# Redesigning a minibinder against a bacterial ferritin-like protein

The starting design is a 64-residue minibinder that lays two helices against a mostly helical face of its target, a bacterial ferritin-like domain-containing protein.

Target sequence: MAKRATKSTKHDVKQELIDGLNEDLNLELEAVLRYLYHSASATGLLGHELREELKADIVGEMNHAVFLADKITALGGELDIKPSMPKKVRTAREMMKIDIAAERQVIANYTARIAQAQECGDRGLAIRLEDMLADETDHAEALERLGR

Starting binder: MRRRRRRRRDDDQEEVVERLVDKLIDMIIESLDDPDSWEDIYEEIVDEIVEYLARQRRRRRRRR

Predicted structure:
């Protein structure tokens, strides 16, 4: 059981970034799995509209996952893939609430990750994470519009 | 949004992922009649996604 590093070095900050990117990768994969399940399970007219929105979002989330996996390994890290199984929900409206909340969690994670990338001096990664953050913001807003 | 994929020069790859998504959704739909079958296909779905990630990583990375 290693203690938290008490002295910042280039290697220690890099490992913290790798760990965070793995966390983000798992959230993206969880979103993909949840959106697949909601797309299949949603019924009615609202469910059809939700399905079309989520299918488009799934494609984006998978592209984010590919980028994260590549970046983790480029930094010398190893992938730690362990997404949680989606929980059952009853209605398209409850699915939307869960999906919006999850998008906001991913936005918060990417916000923190951008700061970590900047601390590591990896400005290219920070820029890419900002683009991904904008994508997730678009996803959340689209779901919110659908629910009005 | 529907045009965000056209900005990438890999239109064929976008179609590949869209077909995978449709396939996985259909697998889930076929399992909805039996709650136990969702858990059975869940691992298969994760495997498909992981395999897709591995293939895309090979395509995008330079050999090292």
């Amino acid at each position: 059981m290693a203690k938290r590093a008490t002295k910042s070095t280039k290697h220690d900050v890099k490992q913290e970034l790798i760990d965070g990117l793995n966390e983000d990768l798992n959230l993206e994969l969880e979103a993909v799995l949840r959106y697949l399940y909601h797309s299949a399970s949603a019924t009615g007219l609202l469910g059809h509209e939700l399905r079309e929105e989520l299918k488009a979002d799934i494609v984006g989330e998978m592209n984010h996952a590919v980028f994260l996996a590549d970046k983790i390994t480029a930094l010398g890290g190893e992938l730690d893939i362990k997404p949680s199984m989606p929980k059952k929900v009853r209605t398209a409206r409850e699915m939307m609430k869960i999906d919006i909340a999850a998008e906001r969690q991913v936005i918060a994670n990417y916000t923190a990750r951008i700061a970590q990338a900047q601390e590591c001096g990896d400005r290219g990664l920070a820029i890419r994470l900002e683009d991904m953050l904008a994508d997730e913001t678009d996803h959340a807003e689209a779901l919110e519009r659908l629910g009005r | 949004m529907r045009r965000r994929r056209r900005r990438r020069r890999d239109d064929d790859q976008e179609e590949v992922v869209e077909r995978l998504v449709d396939k996985l959704i259909d697998m889930i739909i076929e399992s909805l009649d039996d709650p136990d079958s969702w858990e059975d296909i869940y691992e298969e779905i994760v495997d498909e996604i992981v395999e897709y990630l591995a293939r895309q990583r090979r395509r995008r990375r330079r050999r090292r």

On helix 1, binder Leu24, Ile25 and Ile28 gather around target Leu36, while binder Asp22 pairs with target Lys55. Helix 2 runs from the target loop around Met85, past target Leu33, to target Val66 and Asp70. All structures and binding effects here are computed estimates, and confirming them would take experiments.

## Trial 1

The changes are Val17→Asn/Asp26→Asn/Gln56→Arg. Val17 rests on target Val59 and Met62, Gln56 meets target Val66, and Asp26 has no steady partner.

The variant underperforms the start in silico by a wide margin. Asn17 hydrogen-bonds to target Asn63 and Arg56 keeps the old contact, but binder Arg57 loses its salt bridge. Trading nonpolar packing for a polar contact at position 17 may be costly.

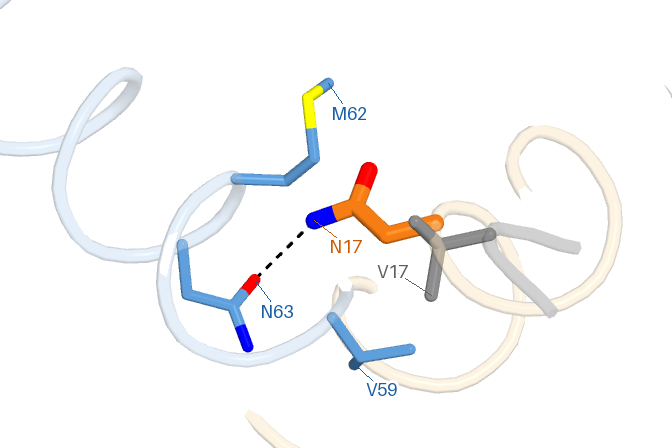
Val17→Asn beside target Val59, Met62 and Asn63, with the old side chain gray, the new one orange and target residues blue. In every panel, a dashed line is a polar contact in that particular model; some don't hold up in repeat predictions, and the text doesn't count them.

## Trial 2

Next is Asp22→Tyr/Tyr42→Thr/Arg60→Val. Asp22 pairs with target Lys55, and Arg60 touches target Val66. Tyr42 lies against target Leu33, Met85 and Pro86 and hydrogen-bonds to the backbone of target Pro83, Ser84 and Met85.

In silico, this set greatly underperforms the start. No reliable bound arrangement emerges, so contacts cannot explain the result.

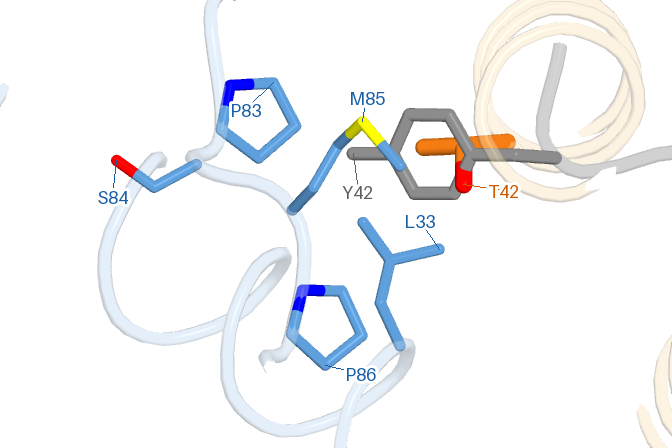
Tyr42→Thr with target Leu33 and the loop from Pro83 to Pro86.

## Trial 3

Leu24→Lys/Tyr42→Trp/Arg57→Phe alters both helices. Leu24 touches target Leu36, and Tyr42 holds the target loop. Arg57 lies on target Ala69, forms a salt bridge with target Asp70 and hydrogen-bonds to target Thr73.

The design underperforms the start heavily in silico. Trp42 retains packing without the backbone hydrogen bonds, Phe57 only grazes target Asp70, and Lys24 brings a charge near nonpolar target Leu36. Any of these could contribute.

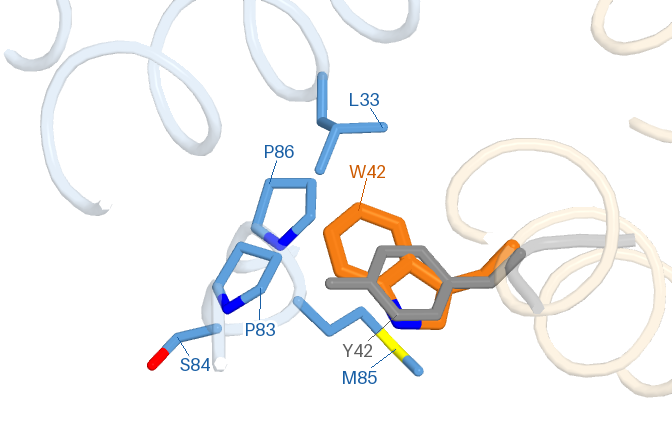
Tyr42→Trp with target Leu33, Pro83, Ser84, Met85 and Pro86.

## Trial 4

In Tyr42→Val/Leu53→Thr/Arg61→Glu, the loop-binding tyrosine changes along with Leu53, which sits on target Ala65 and Val66. Arg61 has no lasting contact.

This variant underperforms the start in silico. The binder shifts, Val42 reaches only target Pro83, and Thr53 meets target Ala69 and Thr73. Binder Asp22 loses its salt bridge, suggesting that the shorter side chains seat the whole binder differently.

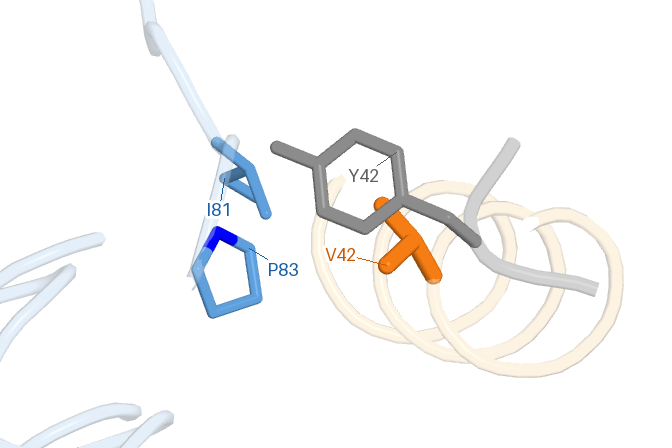
Tyr42→Val near target Ile81 and Pro83, with the old binder laid onto the new pose.

## Trial 5

Of the residues replaced in Arg5→Pro/Arg57→Lys/Arg61→His, only Arg57 steadily engages the target, at Ala69, Asp70 and Thr73.

The combination underperforms the start in silico. Lys57 merely brushes target Thr73 and makes no salt bridge, so positive charge alone apparently cannot reproduce arginine's contacts.

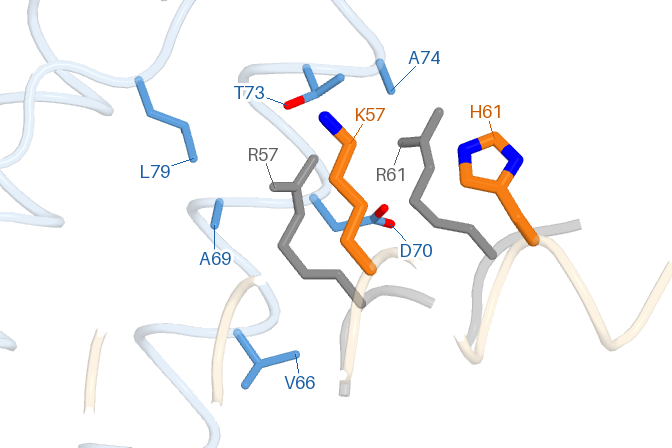
Arg57→Lys/Arg61→His near target Ala69, Asp70 and Thr73.

## Trial 6

This trial makes Arg5→Leu/Asp22→Ser/Pro35→Leu. Arg5 has no steady partner, Asp22 pairs with target Lys55, and Pro35 skims target Lys88.

It underperforms the start substantially in silico. Leu5 and Leu35 add no contacts, Ser22 disengages, and binder Arg57 also loses its salt bridge. The missing charge pairs are a plausible cause.

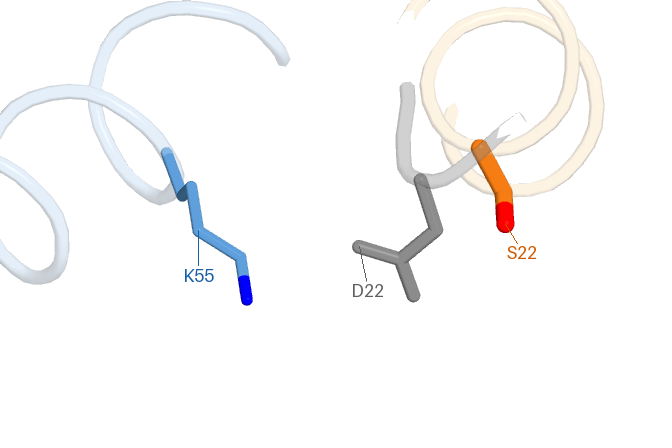
Asp22→Ser beside target Lys55.

## Trial 7

Val21→Trp/Ile25→Trp/Ile29→Gly reshapes helix 1. Val21 touches target Ile58, Ile25 nestles among target Leu36, Ser39, Ala40 and Lys55, and Ile29 meets target Ala40.

In silico, the variant sharply underperforms the start. Trp21 takes over much of Ile25's site, Trp25 keeps only target Ala40, and Gly29 loses contact. Binder Asp22's salt bridge disappears too. The rings are probably too bulky for these closely packed helices.

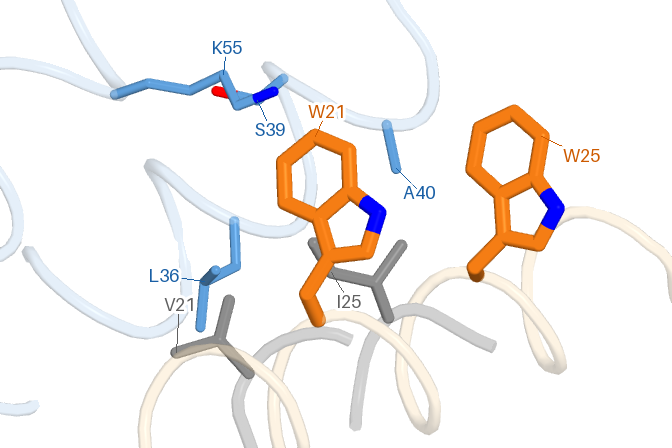
Val21→Trp/Ile25→Trp with target Leu36, Ser39, Ala40 and Lys55, the old binder overlaid on the new pose.

## Trial 8

The set is Arg4→Leu/Ile28→Leu/Tyr42→Thr. Arg4 has no stable contact, Ile28 covers target Leu36, Tyr37 and Ala40, and Tyr42 spans target Leu33 and the loop.

The result underperforms the start in silico. Leu4 stays unengaged and Leu28 keeps the same partners. Thr42 hydrogen-bonds to target Tyr37 and touches target Met85, but seems too short to bridge target Leu33 and Pro86.

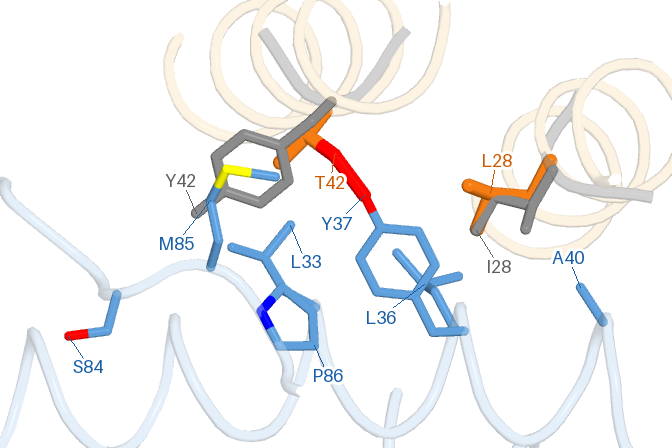
Tyr42→Thr/Ile28→Leu among target Leu33, Leu36, Tyr37, Ala40 and Met85.

## Trial 9

Glu18→His/Ile29→Ala/Val46→Leu follows. Glu18 has no steady partner, Ile29 rests on target Ala40, and Val46 on target Leu33.

This design outperforms the start in silico, and all three changes carry forward. Leu46 reaches target Pro83, while His18 and Ala29 lightly touch target Val59 and Ala40, respectively. Binder Leu32 gains target Ser41, binder Trp38 hydrogen-bonds to the backbone of target Pro86, and binder Glu39 pairs with target Lys88. A closer fit along the loop may explain the gain, though no change is isolated.

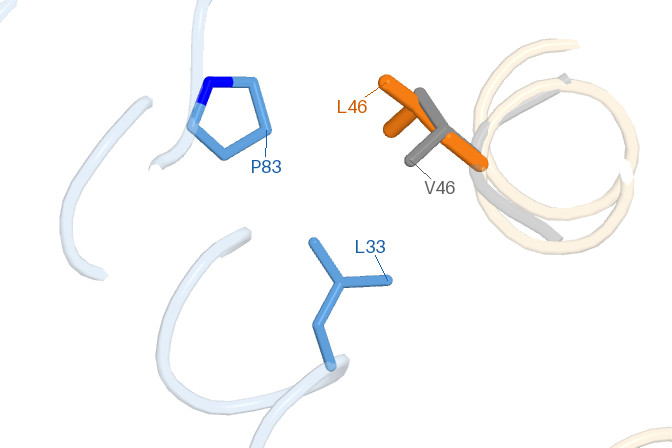
Val46→Leu with target Leu33 and Pro83.

## Trial 10

The trial 9 design receives Gln13→Tyr/Glu43→Asp/Arg57→Ile. Only Arg57 has steady contacts, with target Ala69, Asp70 and Thr73.

The variant roughly matches the best design so far in silico and is not kept. Ile57 lies against target Ala69 and Asp70, while binder Arg61 hydrogen-bonds to target Thr73 and the Asp70 backbone, perhaps compensating for the lost polar contacts.

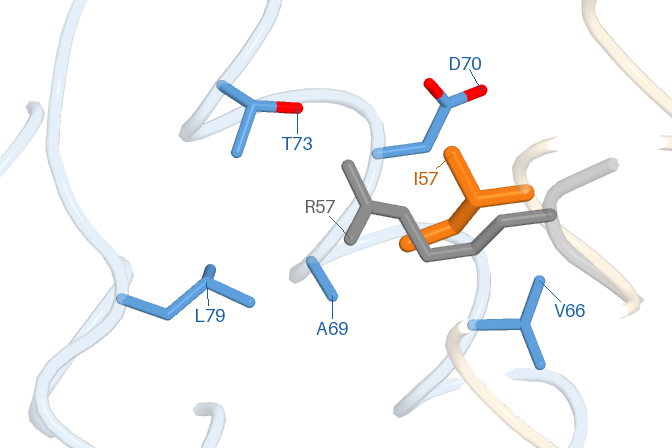
Arg57→Ile near target Ala69, Asp70 and Thr73.

## Trial 11

Here the changes are Leu32→Glu/Glu39→Gln/Leu53→Phe. Leu32 touches target Tyr37 and Ser41, Glu39 meets target Met85 and Lys88, and Leu53 sits on target Ala65.

They underperform the best design so far by a large margin in silico. Glu32 disengages and Gln39 lacks the salt bridge. Phe53 reaches a broad patch including target Leu25, Leu29 and Ile81, but the binder shifts and its Ile25 and Ile28 lose some packing. The ring may gain contacts at helix 1's expense.

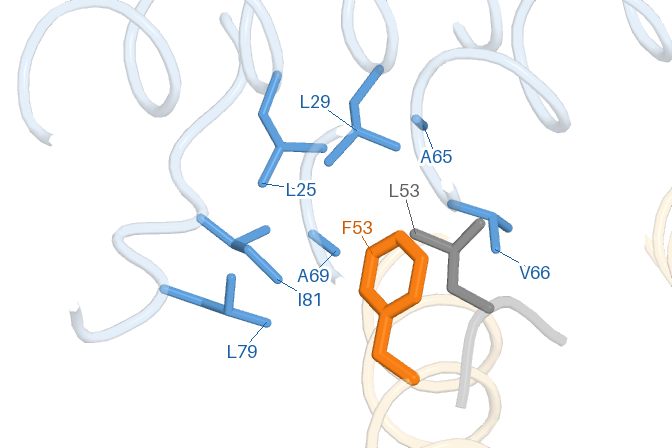
Leu53→Phe among target Leu25, Leu29, Ala65, Val66, Ala69, Leu79 and Ile81.

## Trial 12

In Leu32→Trp/Trp38→Ser/Ile45→Phe, Leu32 starts on target Tyr37 and Ser41, and Trp38 on target Tyr37, Met85 and Pro86. Ile45 skims target Leu33 and Leu36.

In silico this is about level with the best design so far, which stays. Trp32 extends to target Lys88 and Arg90, and Phe45 settles on target Val32, Leu33 and Leu36. These gains may offset Ser38's faint contact.

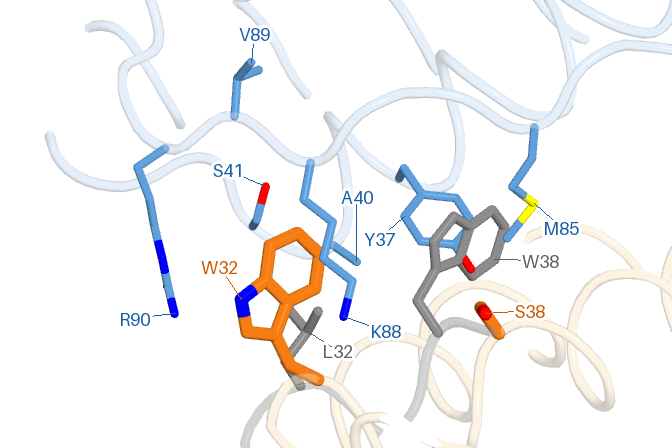
Leu32→Trp/Trp38→Ser with target Tyr37, Ser41, Met85, Lys88 and Arg90.

## Trial 13

Leu32→Val/Glu39→Arg/Arg61→Ser involves the leucine on target Tyr37 and Ser41. In the best design so far, Glu39 pairs with target Lys88, and Arg61 with target Asp70.

The variant underperforms that design in silico. Binder Val32 retains only target Ser41, and both salt bridges vanish. Shorter reach and a positive Arg39 near target Lys88 could each matter.

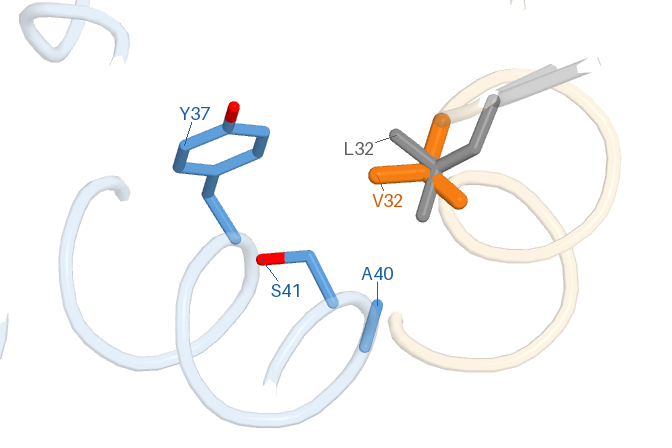
Leu32→Val beside target Tyr37, Ala40 and Ser41.

## Trial 14

Next comes Leu20→Glu/Glu39→Arg/Arg57→Lys. Leu20 grazes target Met62, while Glu39 and Arg57 pair with target Lys88 and Asp70, respectively.

In silico, the set greatly underperforms the best design so far. Glu20 finds no partner, Arg39 rests on target Met85, and Lys57 touches target Asp70 and Thr73. Neither salt bridge survives, which probably contributes.

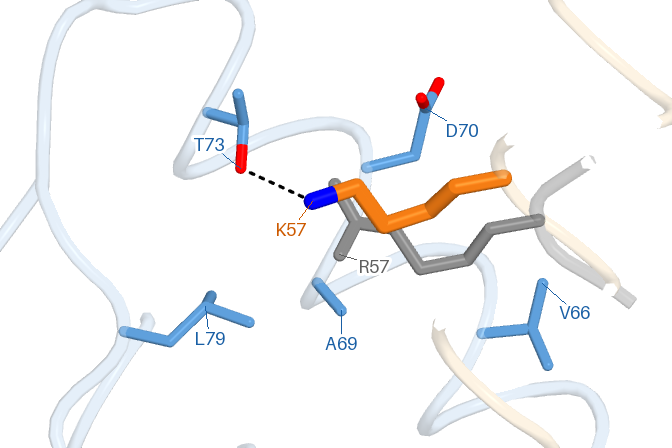
Arg57→Lys near target Ala69, Asp70 and Thr73.

## Trial 15

Leu24→Met/Glu39→Asp/Leu46→Ile swaps chemically similar residues. Leu24 touches target Leu36, Glu39 meets target Met85 and Lys88, and Leu46 lies on target Pro83.

The variant underperforms the best design so far in silico. Met24 keeps its partner, but Asp39 makes no salt bridge and Ile46 contacts target Leu33 instead, as valine did. Reduced reach toward the loop is a possible reason.

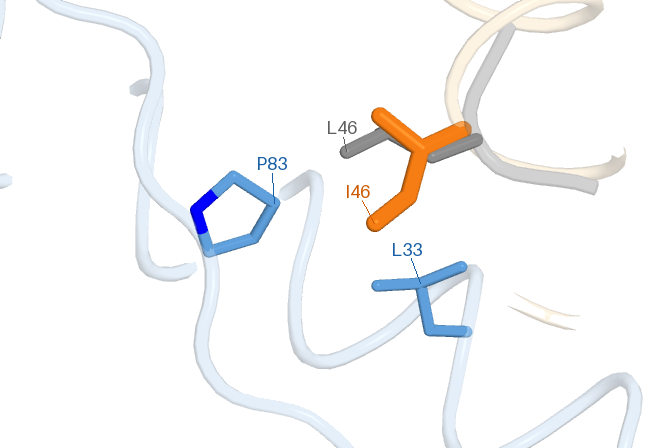
Leu46→Ile with target Leu33 and Pro83.

## Trial 16

The changes are Ile25→Val/Trp38→Gln/Glu39→Met. Ile25 fits among target Leu36, Ser39, Ala40 and Lys55, while Trp38 and Glu39 engage the target loop around Met85.

This design underperforms the best design so far heavily in silico. Val25 makes only glancing contact, Met39 has no steady partner, and Gln38 trades its packing for a hydrogen bond to target Lys88. Loosening both helices together likely hurts.

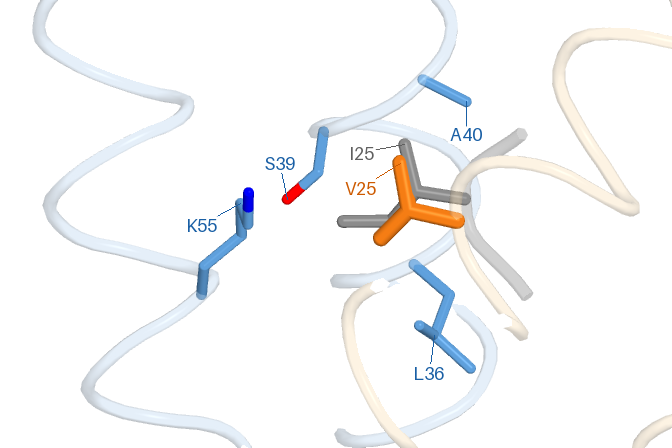
Ile25→Val among target Leu36, Ser39, Ala40 and Lys55.

## Trial 17

This trial makes Ile28→Leu/Glu39→Asp/Leu53→His. Ile28 covers target Leu36, Tyr37 and Ala40, Glu39 pairs with target Lys88, and Leu53 touches target Ala65.

By a wide margin, it underperforms the best design so far in silico. The binder cannot be placed with confidence, leaving the cause unresolved.

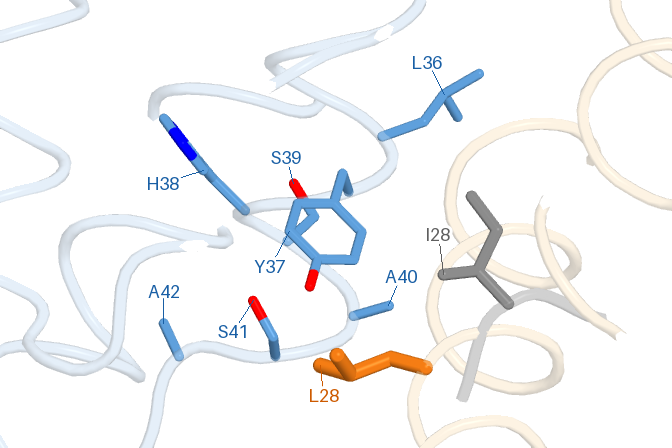
Ile28→Leu beside target Leu36 through Ala42, with the variant laid onto the earlier design's pose.

## Trial 18

Trp38→Leu/Tyr42→Met/Leu53→Ile alters helix 2. Trp38 and Tyr42 lie on target Tyr37 and Leu33, respectively, and both cover target Met85 and Pro86 and hydrogen-bond to the loop backbone. Leu53 touches target Ala65.

The variant outperforms the best design so far in silico and is kept. Met42 spans target Leu33 and Pro86, Ile53 covers target Ala65 and Val66, and Leu38 brushes target Tyr37. Binder Leu46 adds target Leu33 and Met85. Better nonpolar fit may outweigh the loss of the backbone hydrogen bonds and Glu39's salt bridge, though no single change can be credited.

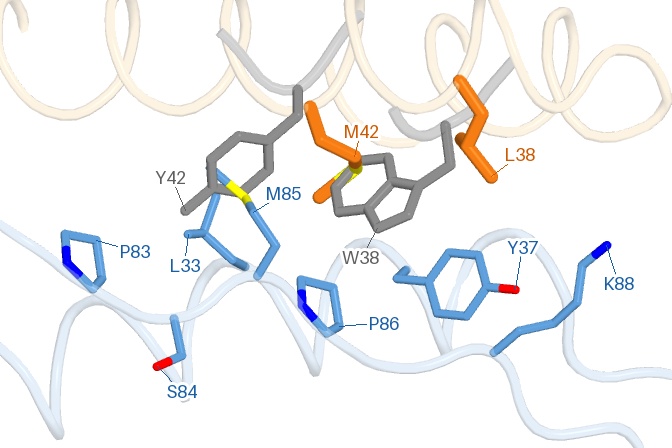
Tyr42→Met/Trp38→Leu with target Leu33, Tyr37, Pro83, Met85 and Pro86.

## The resulting design

The best design overall comes from trial 18 and outperforms the start in silico. It carries Glu18→His/Ile29→Ala/Trp38→Leu/Tyr42→Met/Val46→Leu/Leu53→Ile.

Final binder: MRRRRRRRRDDDQEEVVHRLVDKLIDMIAESLDDPDSLEDIMEEILDEIVEYIARQRRRRRRRR

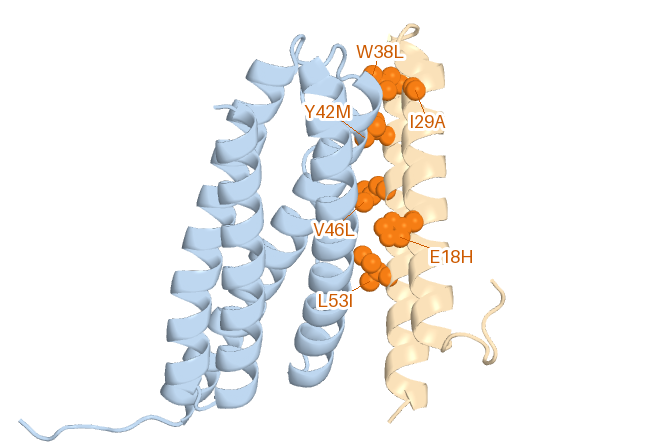
The final complex, with the target pale blue, the binder pale orange and side chains that differ from the start as orange spheres.

## What this target wants

Because changes come in groups, preferences at single positions are inferences. The predictions favor a stripe of medium-sized nonpolar side chains. On helix 1, binder Val17 and Val21 cover target Ile58, Val59 and Met62, while binder Leu24, Ile25, Ile28 and Leu32 cover the target stretch from Leu36 to Ser41. On helix 2, they favor flexible Met42 and Leu46 bridging target Leu33 and the loop, with aliphatic Ile53 on target Ala65 and Val66.

At the edges, the predictions favor binder Asp22 opposite target Lys55 and arginine near target Asp70. Isoleucine at position 57 is tolerated in a design where Arg61 supplies hydrogen bonds. Every set replacing Glu39 underperforms, although its salt bridge, like the hydrogen bonds to the loop backbone, is absent from the best design.

The predictions argue against tryptophans at binder positions 21 and 25, polar or charged replacements within the stripe, short branched residues or tryptophan at 42, polar or aromatic residues at 53, and lysine at 57.